The target is 50S ribosomal protein L13 from a Candidatus Woesearchaeota archaeon.

Target sequence: MTERIIDAKEALVGRLATVVAKAALLGDTIKIINCEQAVVSGTKQHILQRAVQYYQRGIHTKGPFVSRLPDRYVRRIIRGMLPHKQPKGIAAYRRIMCYMGIPEDLKTKTIENISEAHVSKLRGTGYLTIQEICTSLGGKR

Starting minibinder: EDFSALQYIAFAALKQFVYEYEDYPEEIEDIEPSEEGIKQLLALLSEDARAEYFEFISEILADQ

Backbone model:
């Protein structure tokens, strides 16, 4: 078991989440920093439509209110990568923590970058940062 | 056959690769983690995108 600090800056969130989900299933504790600087690939219209539906569902559903915080948005995407209704998936999800920016106590630790998820791997048409998506969901508050 | 946790991850990653294209059917959200679901998602990707997905997922799953 290992604690790993992973920088989400300029990372494709879906590909990053794949790596993180696997590591957590294998027993690693994962702390993801700079979540607001991660990116979601796709067309702007498609990305925002999915995000808006998520926001609207949170208002009208039995779940808690939808958070406009980038760390919670990223954490939800990771949950979708895991069989989170099974004991293994629940345990793995609990090993994953997401942060905006860099918490002070993590600044002195070794921080990894996941090259497989870097935005330079993108072959699609565009992307938005998690910050941009979350701003669009709730506007400026 | 039941999907292992790693097979579930591979399926979910495939969905993320499909989301990179704007003209896919909205109903992919309803595709279940199954062998048929994998075939449906793979059919939505170009040859180049499928190759990229397999390269990515092979690297992720090869180090068990």

All structures and binding outcomes here are computed predictions, with no experimental measurements behind them.

## Candidate 1: A13Y

Ala13, in the binder's first helix, rested against the target's Thr18. The A13Y edit was predicted to make binding much worse than for the parent sequence, the best design so far. No reliable pose emerged, so the cause was unclear, though this parent may not have accommodated the ring.

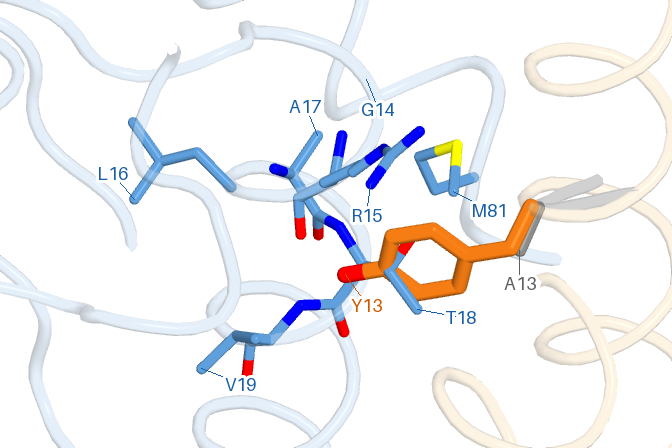
A13Y overlaid on the parent's pose near target Arg15, Thr18 and Met81, with the old side chain gray, the new one orange and target residues blue. In every panel, a dashed line is a polar contact in that particular model; a bond that most other predictions lack is treated as absent in the text.

## Candidate 2: A5I+A13L+E22M

Binder residues Ala5, Ala13 and Glu22 touched target Leu25, Thr18 and Thr43, respectively. With all three replaced, the predicted interaction was severely undermined. The binder could not be placed with confidence, and no single edit could be blamed.

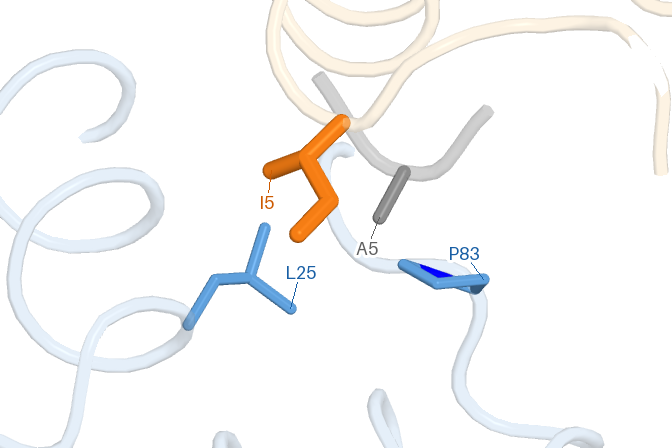
A5I beside target Leu25 and Pro83.

## Candidate 3: A12L+F17M+E20N

In the first helix, Ala12 contacted target Met81 and Phe17 lay against target Arg15, while Glu20 formed a salt bridge with that arginine and touched target Ser41. The computed consequence was a large loss in binding. The pose was uncertain, but changing two of Arg15's partners at once may have contributed.

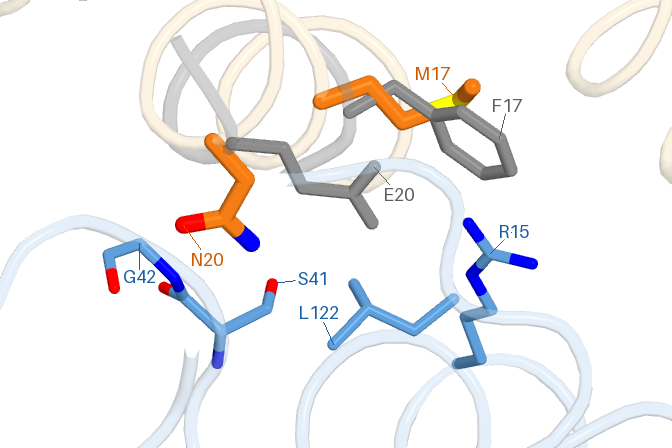
E20N and F17M overlaid on the parent's pose near target Arg15 and Ser41.

## Candidate 4: I9A+F56N+I57L

Binder Ile9 nestled among target Ala21, Lys22 and Leu25. In the third helix, Phe56 covered target Arg15, Thr18 and Glu116, and Ile57 grazed Thr18. These edits sharply worsened predicted binding and left no dependable pose. Shrinking two large hydrophobic side chains probably removed too much packing surface.

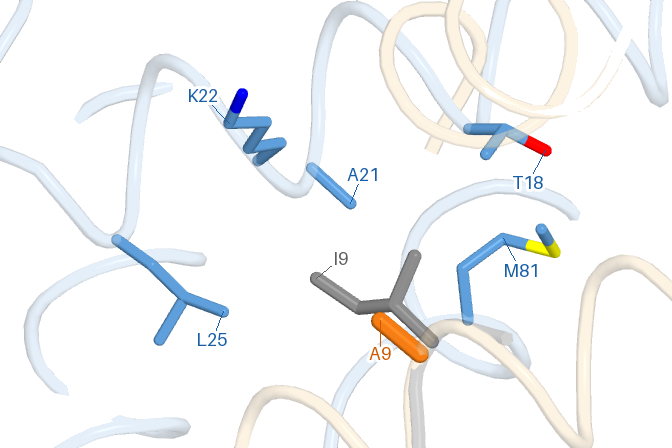
I9A overlaid on the parent's pose near target Ala21, Lys22 and Leu25.

## Candidate 5: Q16M

The binder's Gln16 lay against target Gly14 and Met81. Under Q16M, the modelled interaction was essentially undisturbed, and the parent sequence stayed. Methionine kept only the Gly14 contact, suggesting that glutamine's polar tip was not essential.

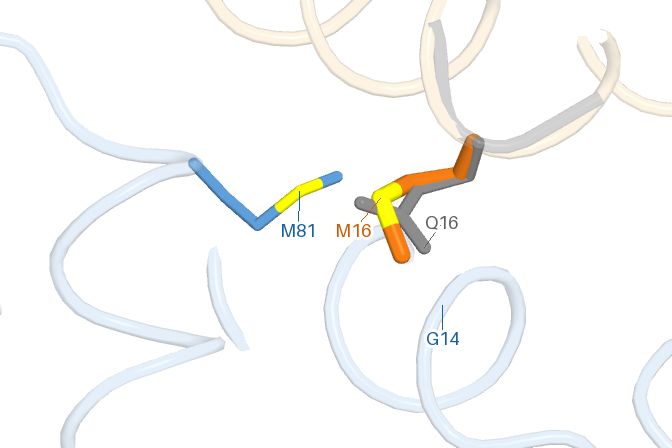
Q16M beside target Gly14 and Met81.

## Candidate 6: Y19L+I60D

Binder Tyr19 leaned on target Arg50, while Ile60 touched target Val19 and made a backbone hydrogen bond to target Lys22. The result was a predicted loss in binding, without a trustworthy pose. A charged aspartate would be a poor neighbor for valine, although losing the tyrosine ring could also have mattered.

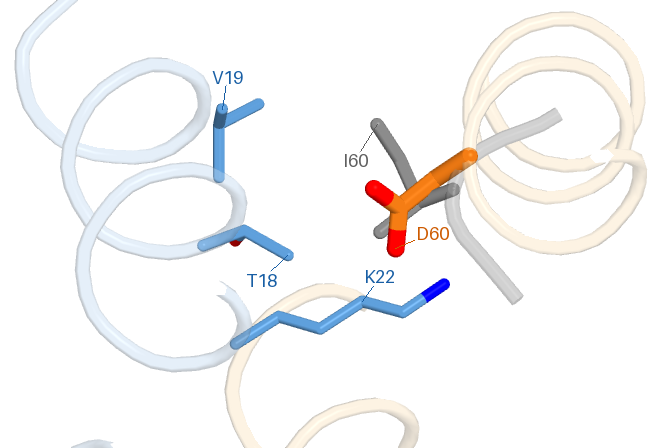
I60D near target Thr18, Val19 and Lys22.

## Candidate 7: Y8R+E20D+E29A

Binder Tyr8 covered target Met81, Leu82 and Pro83, Glu20 paired with target Arg15, and the loop residue Glu29 brushed target Arg50. This trio left predicted binding about the same and was not kept.

Arg8 made only faint contact, but Asp20 preserved the salt bridge and hydrogen-bonded to target Ser41. Binder Asp23 replaced Tyr24 against target His46, and binder Asp30 paired with target Arg57. The new polar contacts may have offset the lost packing.

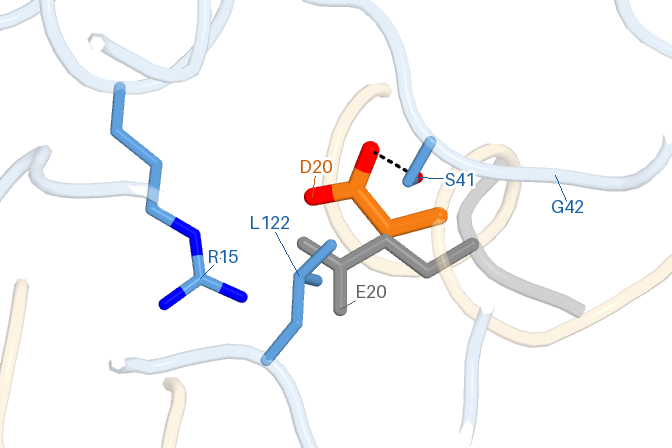
E20D near target Arg15 and Ser41.

## Candidate 8: A13H+Q16W+A43S

Binder Ala13 touched target Thr18, and Gln16 touched target Gly14 and Met81. Ala43, in the binder's second helix, had no lasting target contact. With these edits the computed interaction held roughly steady, and the parent sequence remained.

His13 hydrogen-bonded to Thr18, and Trp16 spread onto target Val13, Val40 and Ile77. However, target Arg15 lost its contacts with binder Phe17 and Glu20, perhaps cancelling the benefit. Position 13 could evidently hold a ring in this setting.

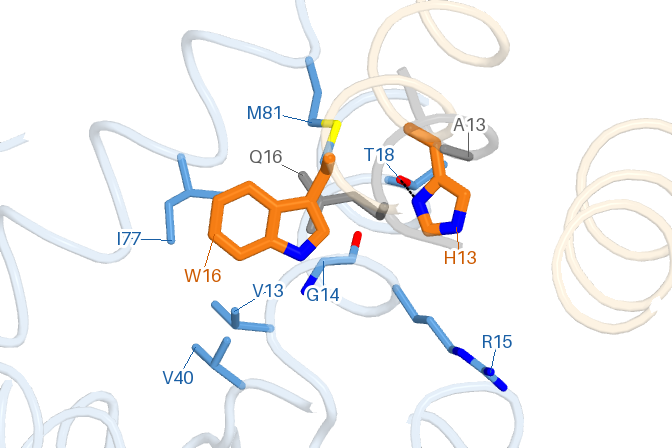
Q16W and A13H among target Gly14, Arg15, Thr18, Val40 and Met81.

## Candidate 9: A12Q

Ala12 offered only a methyl group to the target's Met81. Lengthening it to glutamine brought a predicted gain in binding, and this candidate became the parent sequence.

Gln12 still lay against Met81, while binder Phe56 picked up target Val19 and binder Ile9 left target Leu25. The longer side chain may have seated the binder better, but the contacts did not clearly explain the gain.

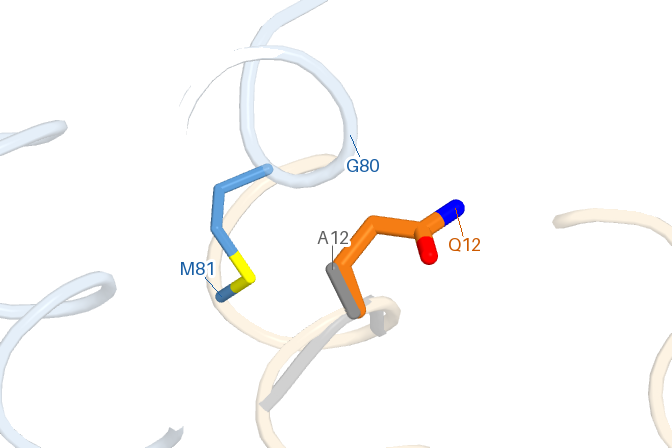
A12Q beside target Gly80 and Met81.

## Candidate 10: F56H

Binder Phe56 now spanned target Arg15, Thr18, Val19 and Glu116. F56H alone was predicted to weaken binding drastically. Histidine only skimmed Arg15 and Thr18, which suggested that this patch needed a broad hydrophobic face that a smaller, more polar ring could not supply.

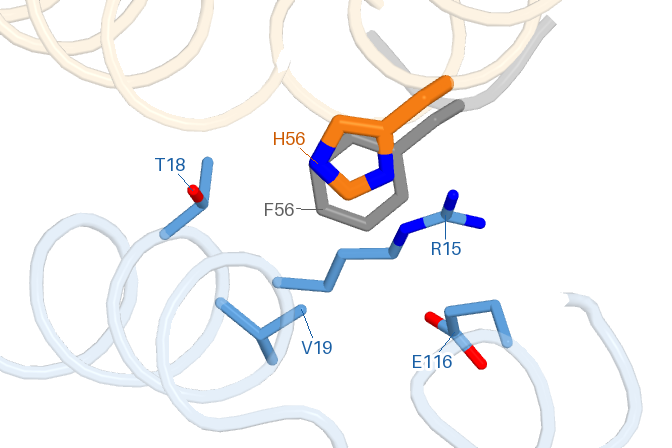
F56H near target Arg15, Thr18, Val19 and Glu116.

## Candidate 11: E22L+L61F

The binder's Glu22 touched target Thr43, and Leu61, in the third helix, just reached target Lys22. The two edits reinforced the predicted interaction, and both were carried forward.

Leu22 made no lasting target contact, whereas Phe61 settled against Lys22, and binder Ile9 regained target Leu25. An aromatic ring suits the hydrocarbon stretch of a lysine, making Phe61 a plausible contributor, though neither edit was tested alone.

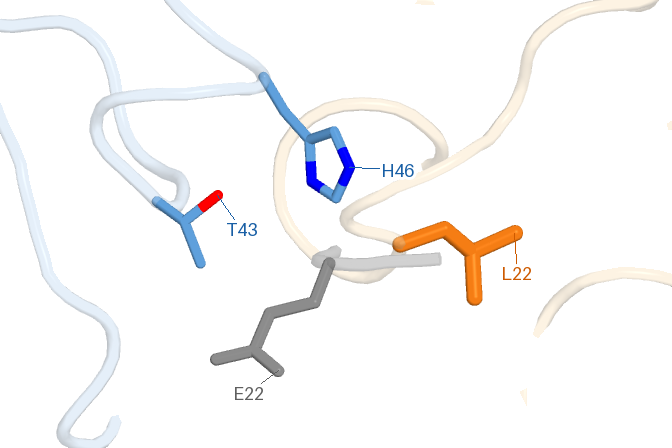
E22L near target Thr43 and His46.

## Candidate 12: D23E

Asp23, in the loop after the binder's first helix, rested on target His46. Extending it by one carbon made no real difference to computed binding, so the aspartate stayed. Glu23 only brushed target Thr43 and His46, and the extra reach apparently offered nothing useful.

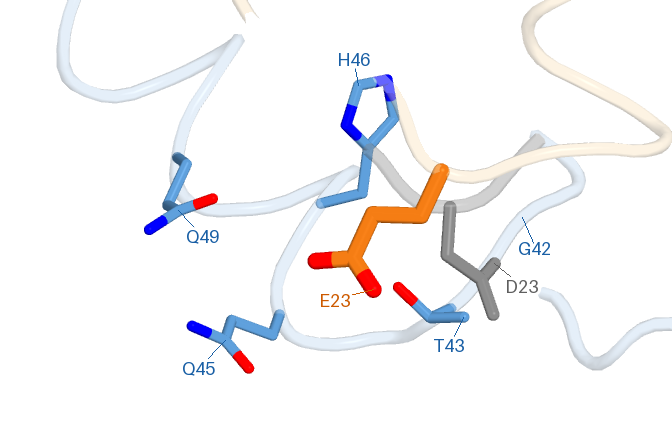
D23E near target Thr43 and His46.

## Candidate 13: L6F+A51Q+E52D

Binder Leu6 touched target Leu25. In the third helix, Ala51 had no persistent partner, and Glu52 formed salt bridges with target Arg15 and Arg123. This combination improved predicted binding and became the parent sequence.

Phe6 extended across target Lys22, Leu25 and Leu26, Gln51 stayed clear of the target, and Asp52 kept only the Arg123 bridge. Wider coverage of the leucine patch was the likeliest explanation, though it was not isolated.

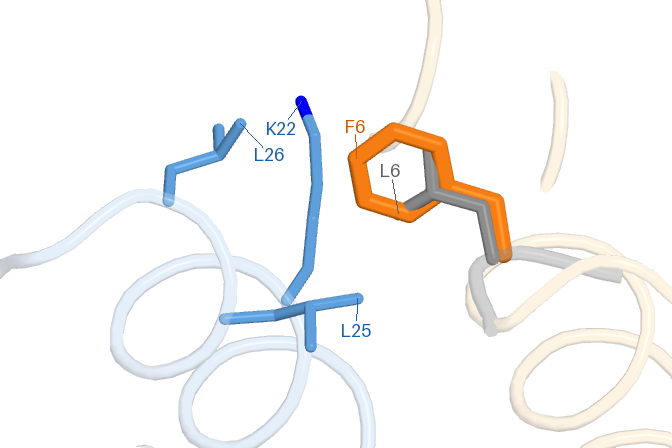
L6F beside target Lys22, Leu25 and Leu26.

## Candidate 14: E29R+I60L

Binder Glu29 grazed target Arg50, and Ile60 contacted target Val19 and Lys22. After both swaps the modelled interaction was much as before, and neither was kept.

Arg29 lightly touched target Gln53, while Leu60 added target Thr18 and retained the backbone hydrogen bond to Lys22. Leucine seemed an adequate stand-in, as a backbone bond needs no particular side chain.

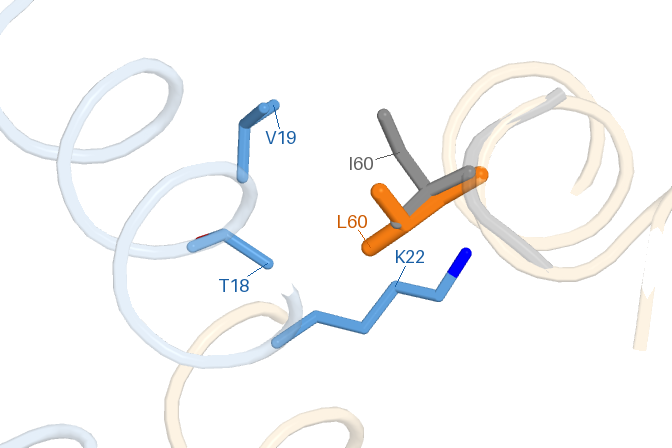
I60L beside target Thr18, Val19 and Lys22.

## Candidate 15: I9Y+Y21E+F56S

Binder Ile9 sat among target Thr18, Ala21, Lys22, Leu25 and Met81. Tyr21 lay against target Arg123, and Phe56 covered the patch around Arg15 and Val19. The predicted consequence was a steep loss in binding.

The pose shifted. Tyr9 kept its neighbors and hydrogen-bonded to the Thr18 backbone, but Ser56 left its patch, Glu21 scarcely reached Arg123, and binder Asp52 lost its salt bridge. Given the F56H result, removing Phe56 was the leading suspect.

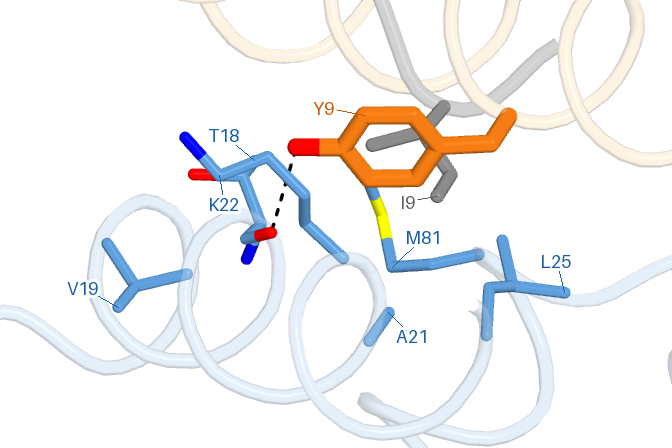
I9Y among target Thr18, Ala21, Lys22, Leu25 and Met81.

## Candidate 16: A13Y+Y24W+I60V

Binder Ala13 touched target Thr18, the loop residue Tyr24 leaned on target Arg50, and Ile60 contacted target Val19 and Lys22. Together these edits improved predicted binding, and all were kept.

Tyr13 lay against target Gly14, Arg15, Thr18 and Met81 and hydrogen-bonded to Arg15. Trp24 fitted among target Val40, His46, Ile47 and Arg50 and hydrogen-bonded to the Ser41 backbone, while its neighbor Asp23 gained hydrogen bonds to target Thr43. Val60 retained only the backbone bond to Lys22.

The two rings probably added useful buried surface, but their shares could not be separated. A13Y alone had fared far worse in the starting design, so its effect appeared to depend on the surrounding sequence.

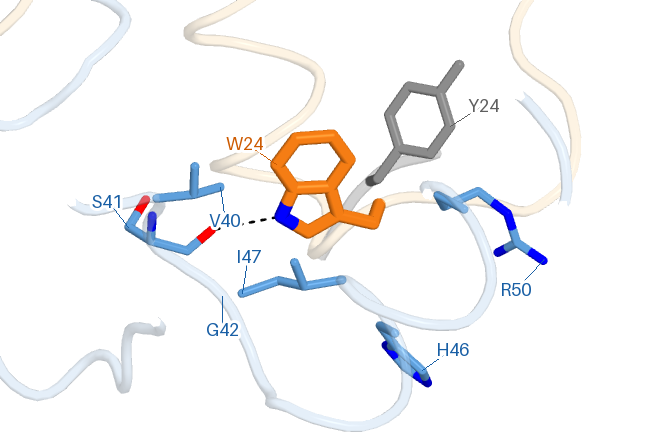
Y24W among target Val40, Ser41, His46, Ile47 and Arg50.

## What the target wants

Candidate 16 was the best overall, with a confidently modelled interface and far better predicted binding than the start. It carried L6F+A12Q+A13Y+E22L+Y24W+A51Q+E52D+I60V+L61F.

Final sequence: EDFSAFQYIAFQYLKQFVYEYLDWPEEIEDIEPSEEGIKQLLALLSEDARQDYFEFISEVFADQ

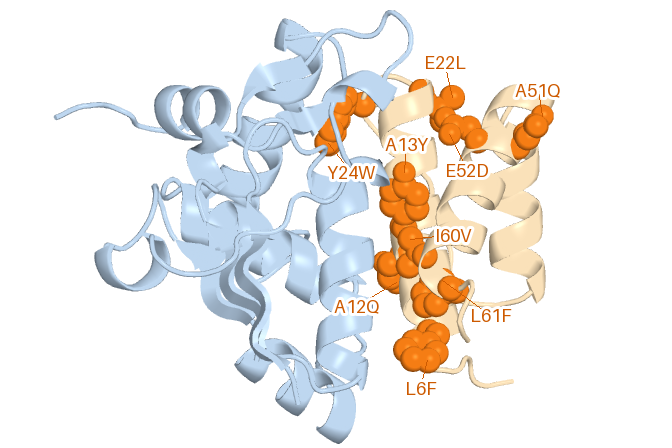
The final complex, with the target pale blue, the binder pale orange and the side chains changed from the start as orange spheres.

The predictions favored hydrophobic coverage of the target helix from Gly14 to Leu26. The clearest requirement was binder Phe56, over target Arg15, Thr18, Val19 and Glu116. Binder Phe6 and Ile9 covered the area around target Leu25, and Phe61 lay on target Lys22. Against target Met81, glutamine at binder position 12 was favored over alanine, with Tyr8 packing nearby.

In the final combination, the predictions also favored tyrosine at binder position 13 and tryptophan at 24, each combining packing with hydrogen bonding. Acidic residues at binder positions 20, 23 and 52 met target Ser41, Thr43 and His46, and Arg15, respectively. Position 60 accepted isoleucine, leucine or valine.

The main thing to avoid was a smaller, polar residue at binder position 56. Alanine at 9 and aspartate at 60 were also suspect, though tested only alongside other edits. Enlarging position 13 called for care, because its predicted effect varied with the rest of the binder.